# Point mutations in a minibinder against PqiC

## The starting design

The starting design was a helical minibinder of 69 residues that laid its second and third helices across strands and neighbouring loops of its target, the membrane integrity-associated transporter subunit PqiC from an Alphaproteobacteria bacterium. All structures and binding outcomes described here came from computation, and none was measured.

Target sequence: MALVVALSACAGPPPREYVLRTTATVDPSATLGAASPVVQVERVVLPDYLDTRDIVTRRDREVVTSETGRWAERLSLGATRLLAASLAAHLNGVAVTSTQPIDPPVMRVAVDVLRFDVVHDGPVVLTARWTITDGTGQKSLATAQATLQESVAGTRDDAVVAAMSLALEKLANRISAGIEPNLARRN

Starting binder sequence: SDDLKEMIKALSPDDAFSFFIVELDLSESTMAAIWKAIQAGDYDKLLEIIKKQPDFDEFKKKLKEKFSQ

On binder helix 2, Asp14 formed a salt bridge with target Lys170, while Phe17, Ser18, Ile21 and Val22 covered target Pro123, Val125, Thr147 and Gln149. On helix 3, Glu28 lay near the target's like-charged Asp117, Met31 met target Arg115 and Val119, and Trp35 rested on the patch around target Pro123. Each variant was compared with the parent sequence, meaning the best design up to that point.

## Serine 18 to alanine

Binder Ser18, which hydrogen-bonded to target Gln149 and the backbone of Thr147, was replaced with alanine. The variant was level with the parent sequence by the score and was not kept. Alanine still rested against Thr147 but made neither bond, suggesting that the hydroxyl added little net benefit.

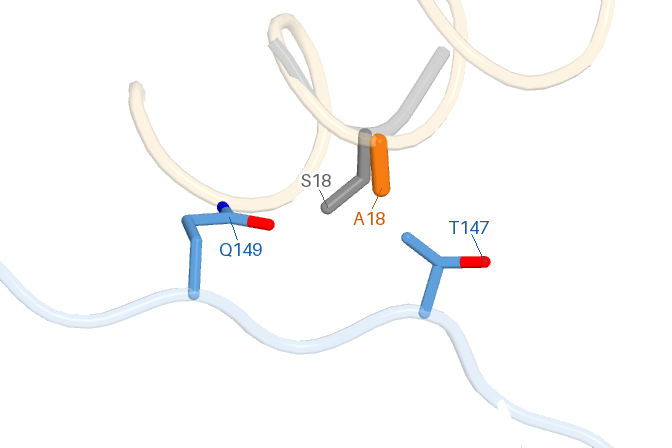
Serine 18 to alanine, with the old side chain in gray, the new one in orange, and target Thr147 and Gln149 in blue. The close-ups each come from a single predicted structure, whose polar contacts are dashed; only those that persist from model to model count as bonds in the text.

## Methionine 31 to glycine

Met31, in binder helix 3, lay against target Arg115 and Val119. Mutation to glycine gave a variant that was far inferior by the score. It could not be placed reliably on the target, perhaps because glycine both removes the side chain and destabilizes helices.

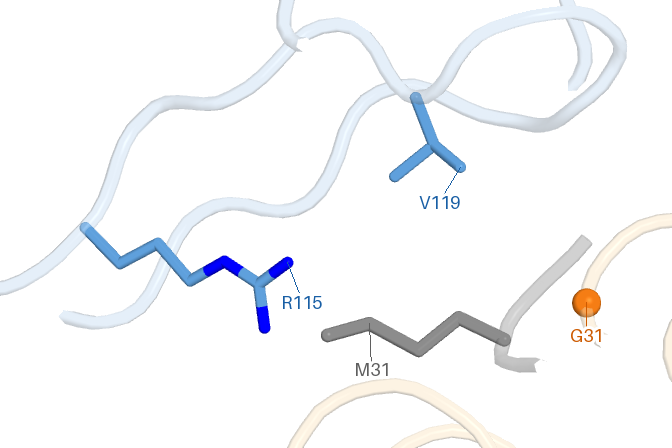
Methionine 31 to glycine, beside target Arg115 and Val119.

## Methionine 31 to alanine

The same methionine, in contact with target Arg115 and Val119, was next shortened to alanine. By the score this variant was inferior, and its placement was also uncertain. Alanine favors helices, which may explain the smaller loss than with glycine, but a methyl group was probably too short to fill the space.

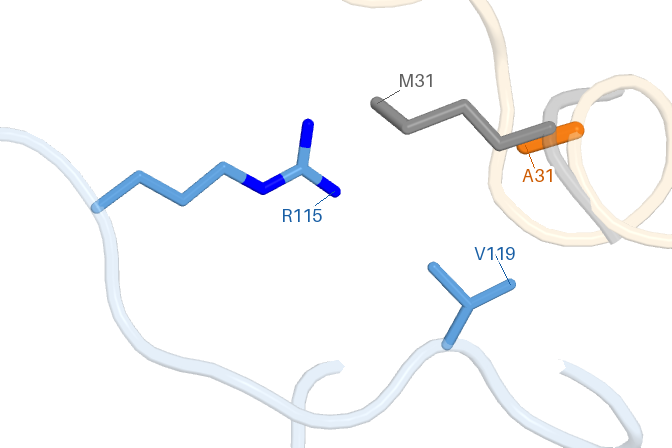
Methionine 31 to alanine, beside target Arg115 and Val119.

## Phenylalanine 17 to tyrosine

Phe17, in binder helix 2, touched target Pro123 and Gln149 and was changed to tyrosine. The score was essentially unchanged, and the parent sequence was retained. Tyrosine kept both contacts, so its hydroxyl appeared to be tolerated in this setting. Binder Glu28 also moved away from target Asp117, without evident benefit.

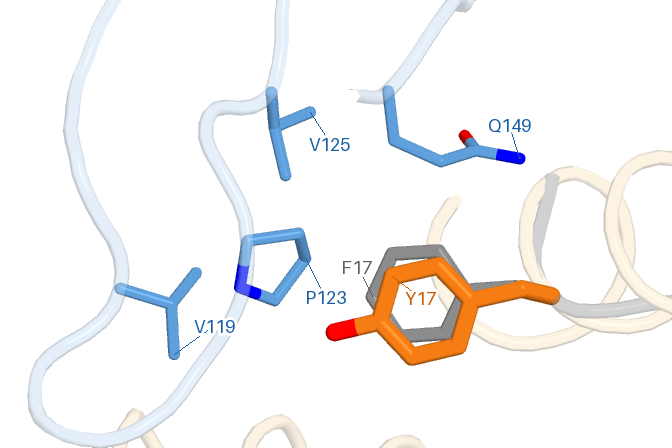
Phenylalanine 17 to tyrosine, with target Val119, Pro123, Val125 and Gln149.

## Isoleucine 21 to valine

Ile21, in binder helix 2, sat against target Val125 and Thr147 and was trimmed by one carbon to valine. This variant was superior by the score and became the parent sequence. Valine only grazed target Arg115, Val125 and Thr147, but contacts appeared elsewhere. Binder Asp25 formed a salt bridge with target Arg61, and binder Glu28 left target Asp117 to pair with Arg58 and hydrogen-bond to the Arg61 backbone. The smaller side chain may have let the binder settle into these interactions.

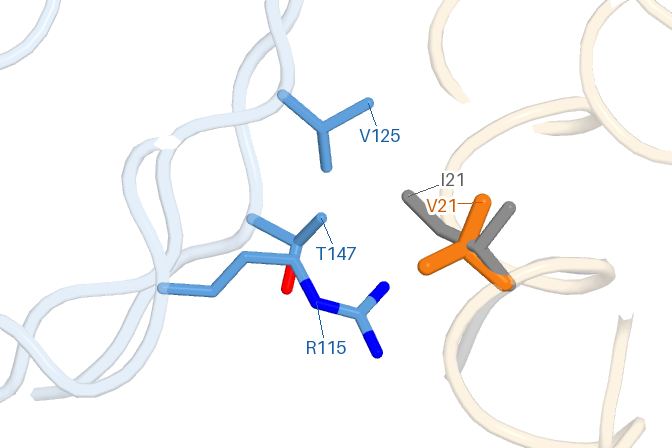
Isoleucine 21 to valine, with target Arg115, Val125 and Thr147.

## Leucine 26 to tryptophan

Leu26, in the loop between binder helices 2 and 3, made only marginal contact with target Arg61. Tryptophan there proved far inferior by the score, leaving no dependable binding arrangement. So slight a contact did not explain the loss, although the bulky ring may have disturbed the binder's own fold.

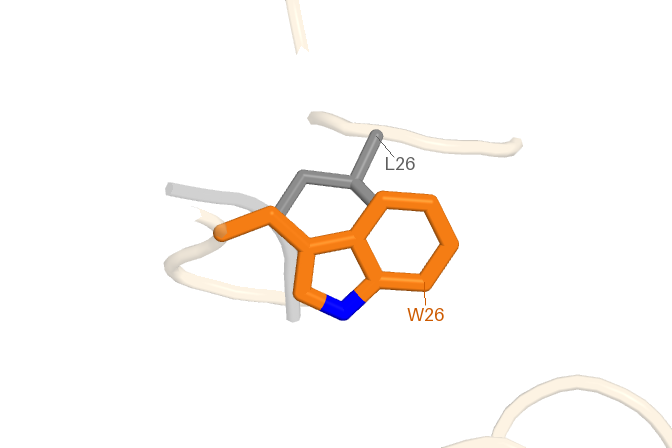
Leucine 26 to tryptophan, with no target residue near enough to be drawn.

## Tryptophan 35 to leucine

Trp35, in binder helix 3, spanned target Gly122, Pro123, Gln149 and Ser151 before its mutation to leucine. The variant was far inferior by the score, and its position on the target was unresolved. Leucine is also hydrophobic, but probably could not cover the surface reached by the broad, flat indole ring.

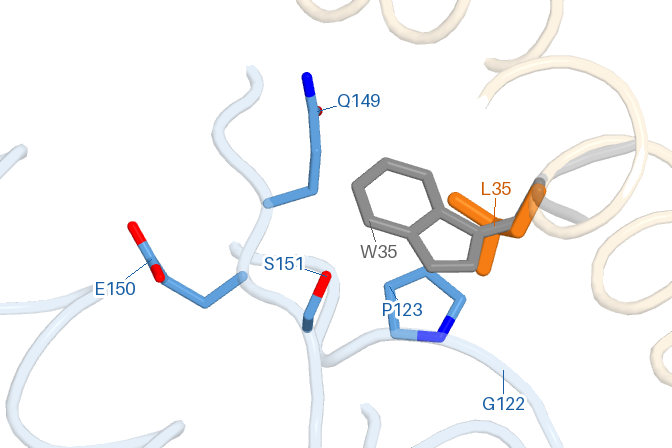
Tryptophan 35 to leucine, overlaid on the parent's pose, with target Gly122, Pro123, Gln149 and Ser151.

## Glutamate 28 to arginine

Binder Glu28, in helix 3, now touched target Arg58, Arg59 and Val119, with a salt bridge to Arg58 and a hydrogen bond to the Arg61 backbone. Reversing its charge with arginine made the design far inferior by the score. No reliable complex emerged, plausibly because the mutation put a positive charge beside several target arginines.

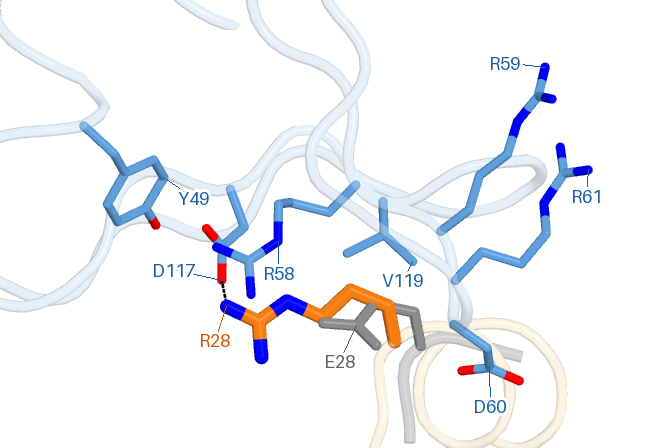
Glutamate 28 to arginine, among target residues including Arg58, Arg59, Arg61 and Asp117.

## Glutamate 28 to tyrosine

The same glutamate, paired with target Arg58, was then replaced with tyrosine. By the score the result was superior, and it was carried forward with Val21. Tyr28 lay against target Arg58, Asp60, Asp117 and Val119, hydrogen-bonded to Arg58 and Asp117, and reached Asp60 through its backbone. Binder Ser29 gained hydrogen bonds to target Asp60, although binder Asp25 lost its salt bridge. A neutral ring with a hydroxyl probably suited this patch of mixed charges better than either charged residue.

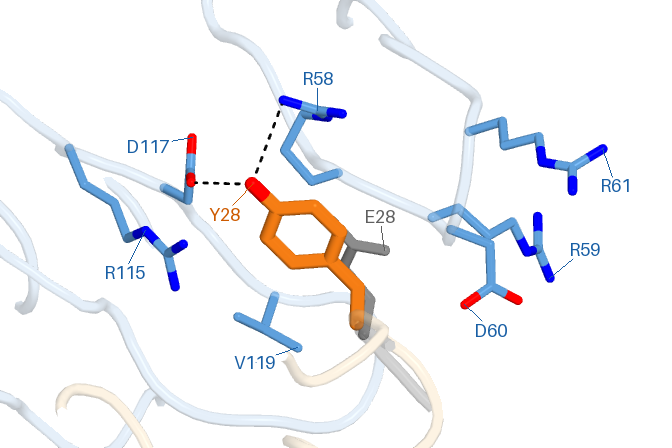
Glutamate 28 to tyrosine, among target residues including Arg58, Asp60, Asp117 and Val119.

## Lysine 36 to proline

Lys36, in binder helix 3, leaned on target Asp121 and was mutated to proline. The variant was far inferior by the score and had no well-defined placement. Proline lacks the backbone amide hydrogen that helices use, so it likely distorted the segment carrying Trp35.

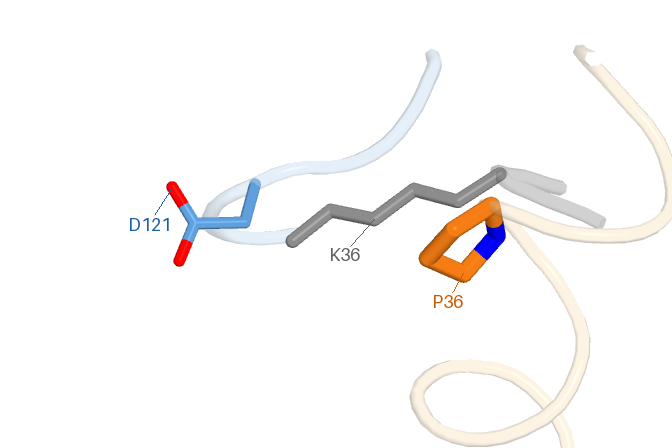
Lysine 36 to proline, overlaid on the parent's pose, with target Asp121.

## Phenylalanine 17 to glutamine

Binder Phe17 by now contacted target Pro123, Val125 and Gln149. With glutamine in its place, the design was far inferior by the score and could not be positioned with confidence. A flexible polar side chain was presumably a poor partner for the nonpolar proline and valine.

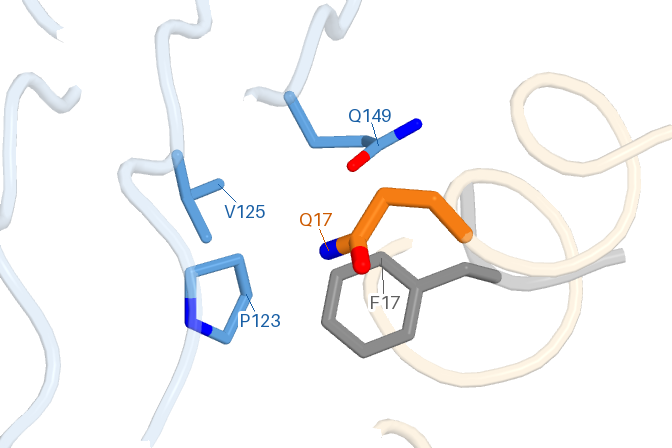
Phenylalanine 17 to glutamine, with target Pro123, Val125 and Gln149.

## Valine 22 to aspartate

Val22, in binder helix 2, only brushed target Thr147 and was changed to aspartate. Superior by the score, this variant became the parent sequence. Asp22 hydrogen-bonded to Thr147, while binder Tyr28 lost its hydrogen bond to target Arg58. The gain probably came from giving the threonine a polar partner in place of a glancing nonpolar one.

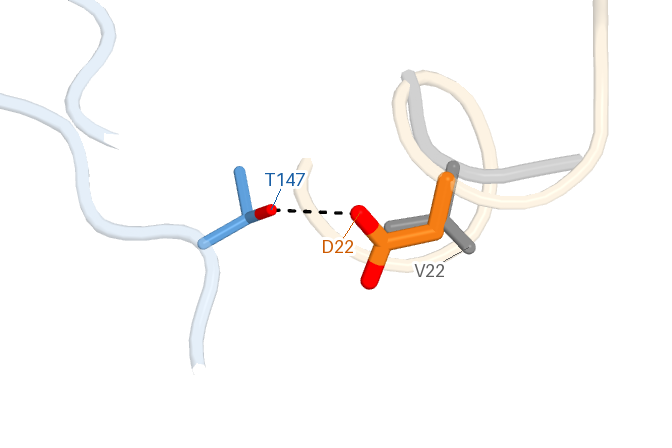
Valine 22 to aspartate, beside target Thr147.

## Methionine 31 to isoleucine

Binder Met31, now only lightly touching target Arg115 and Val119, was replaced with isoleucine. The two designs were comparable by the score, and methionine stayed. Isoleucine rested on Val119, and binder Tyr28 regained its bond to target Arg58. Target Gln149 gained a hydrogen bond from binder Trp35 but lost those with Ser18 and the Asp14 backbone. These shifts may have cancelled out, with isoleucine supplying the bulk that alanine and glycine lacked.

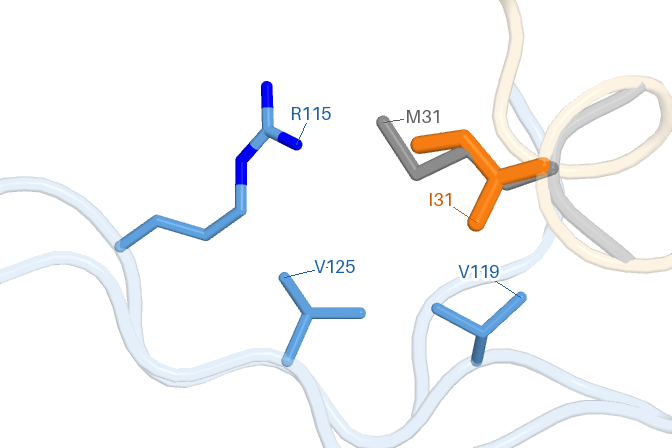
Methionine 31 to isoleucine, with target Arg115, Val119 and Val125.

## Phenylalanine 17 to tyrosine in a later parent sequence

Binder Phe17, still against target Pro123, Val125 and Gln149, was again mutated to tyrosine. This time the variant was far inferior by the score, with no trustworthy placement. The intervening mutations may have seated the ring closer to Val125, leaving no room for a hydroxyl that had been tolerated earlier.

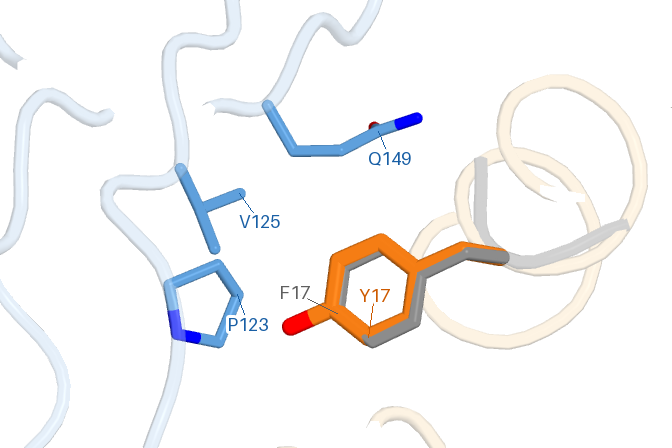
Phenylalanine 17 to tyrosine, overlaid on the parent's pose, with target Pro123, Val125 and Gln149.

## Serine 68 to alanine

Ser68, in the binder's C-terminal tail, had no persistent contact with the target. Changing it to alanine left the design about equal by the score, and the mutation was not adopted. Alanine likewise formed no lasting contact, consistent with a position outside the interface.

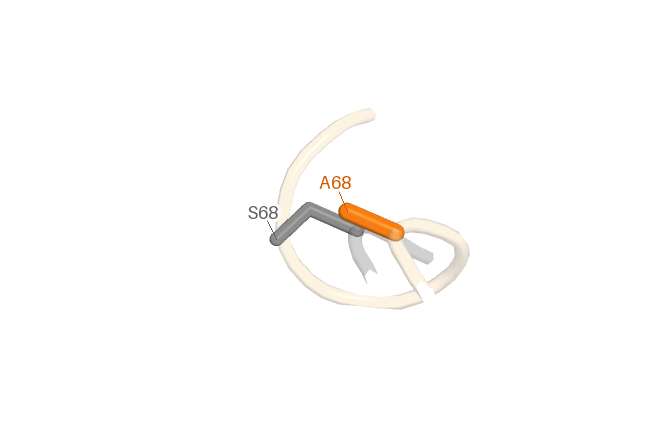
Serine 68 to alanine, with no target residue near enough to be drawn.

## The final design

The best design combined isoleucine 21 to valine, valine 22 to aspartate and glutamate 28 to tyrosine. It was far superior to the starting design by the score, and its interface was predicted with confidence.

Final binder sequence: SDDLKEMIKALSPDDAFSFFVDELDLSYSTMAAIWKAIQAGDYDKLLEIIKKQPDFDEFKKKLKEKFSQ

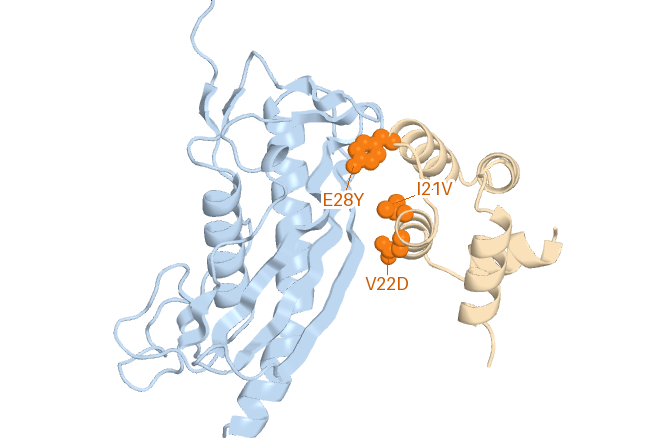
The final complex, with the target in pale blue, the binder in pale orange and the side chains that differ from the start as orange spheres.

## What the predictions favored

The predictions favored an interface carried by three aromatic binder residues. Phenylalanine at position 17 and tryptophan at 35 covered the surface around target Pro123 and Gln149, while tyrosine at 28 fitted among target Arg58, Asp60 and Asp117. Binder position 31 called for a sizeable hydrophobic side chain, position 21 for valine over the larger isoleucine, and position 22 for a hydrogen-bond partner to target Thr147, here aspartate. Binder Asp14 and Ser29 added polar contacts, though neither was tested by mutation.

The changes to avoid in the binder were shrinking residue 31 to alanine or glycine, and introducing leucine at 35, arginine at 28, tryptophan at 26 or proline at 36. Polar groups at position 17 were also disfavored in the later designs, so a mutation that was neutral in one parent sequence could not be assumed neutral in another.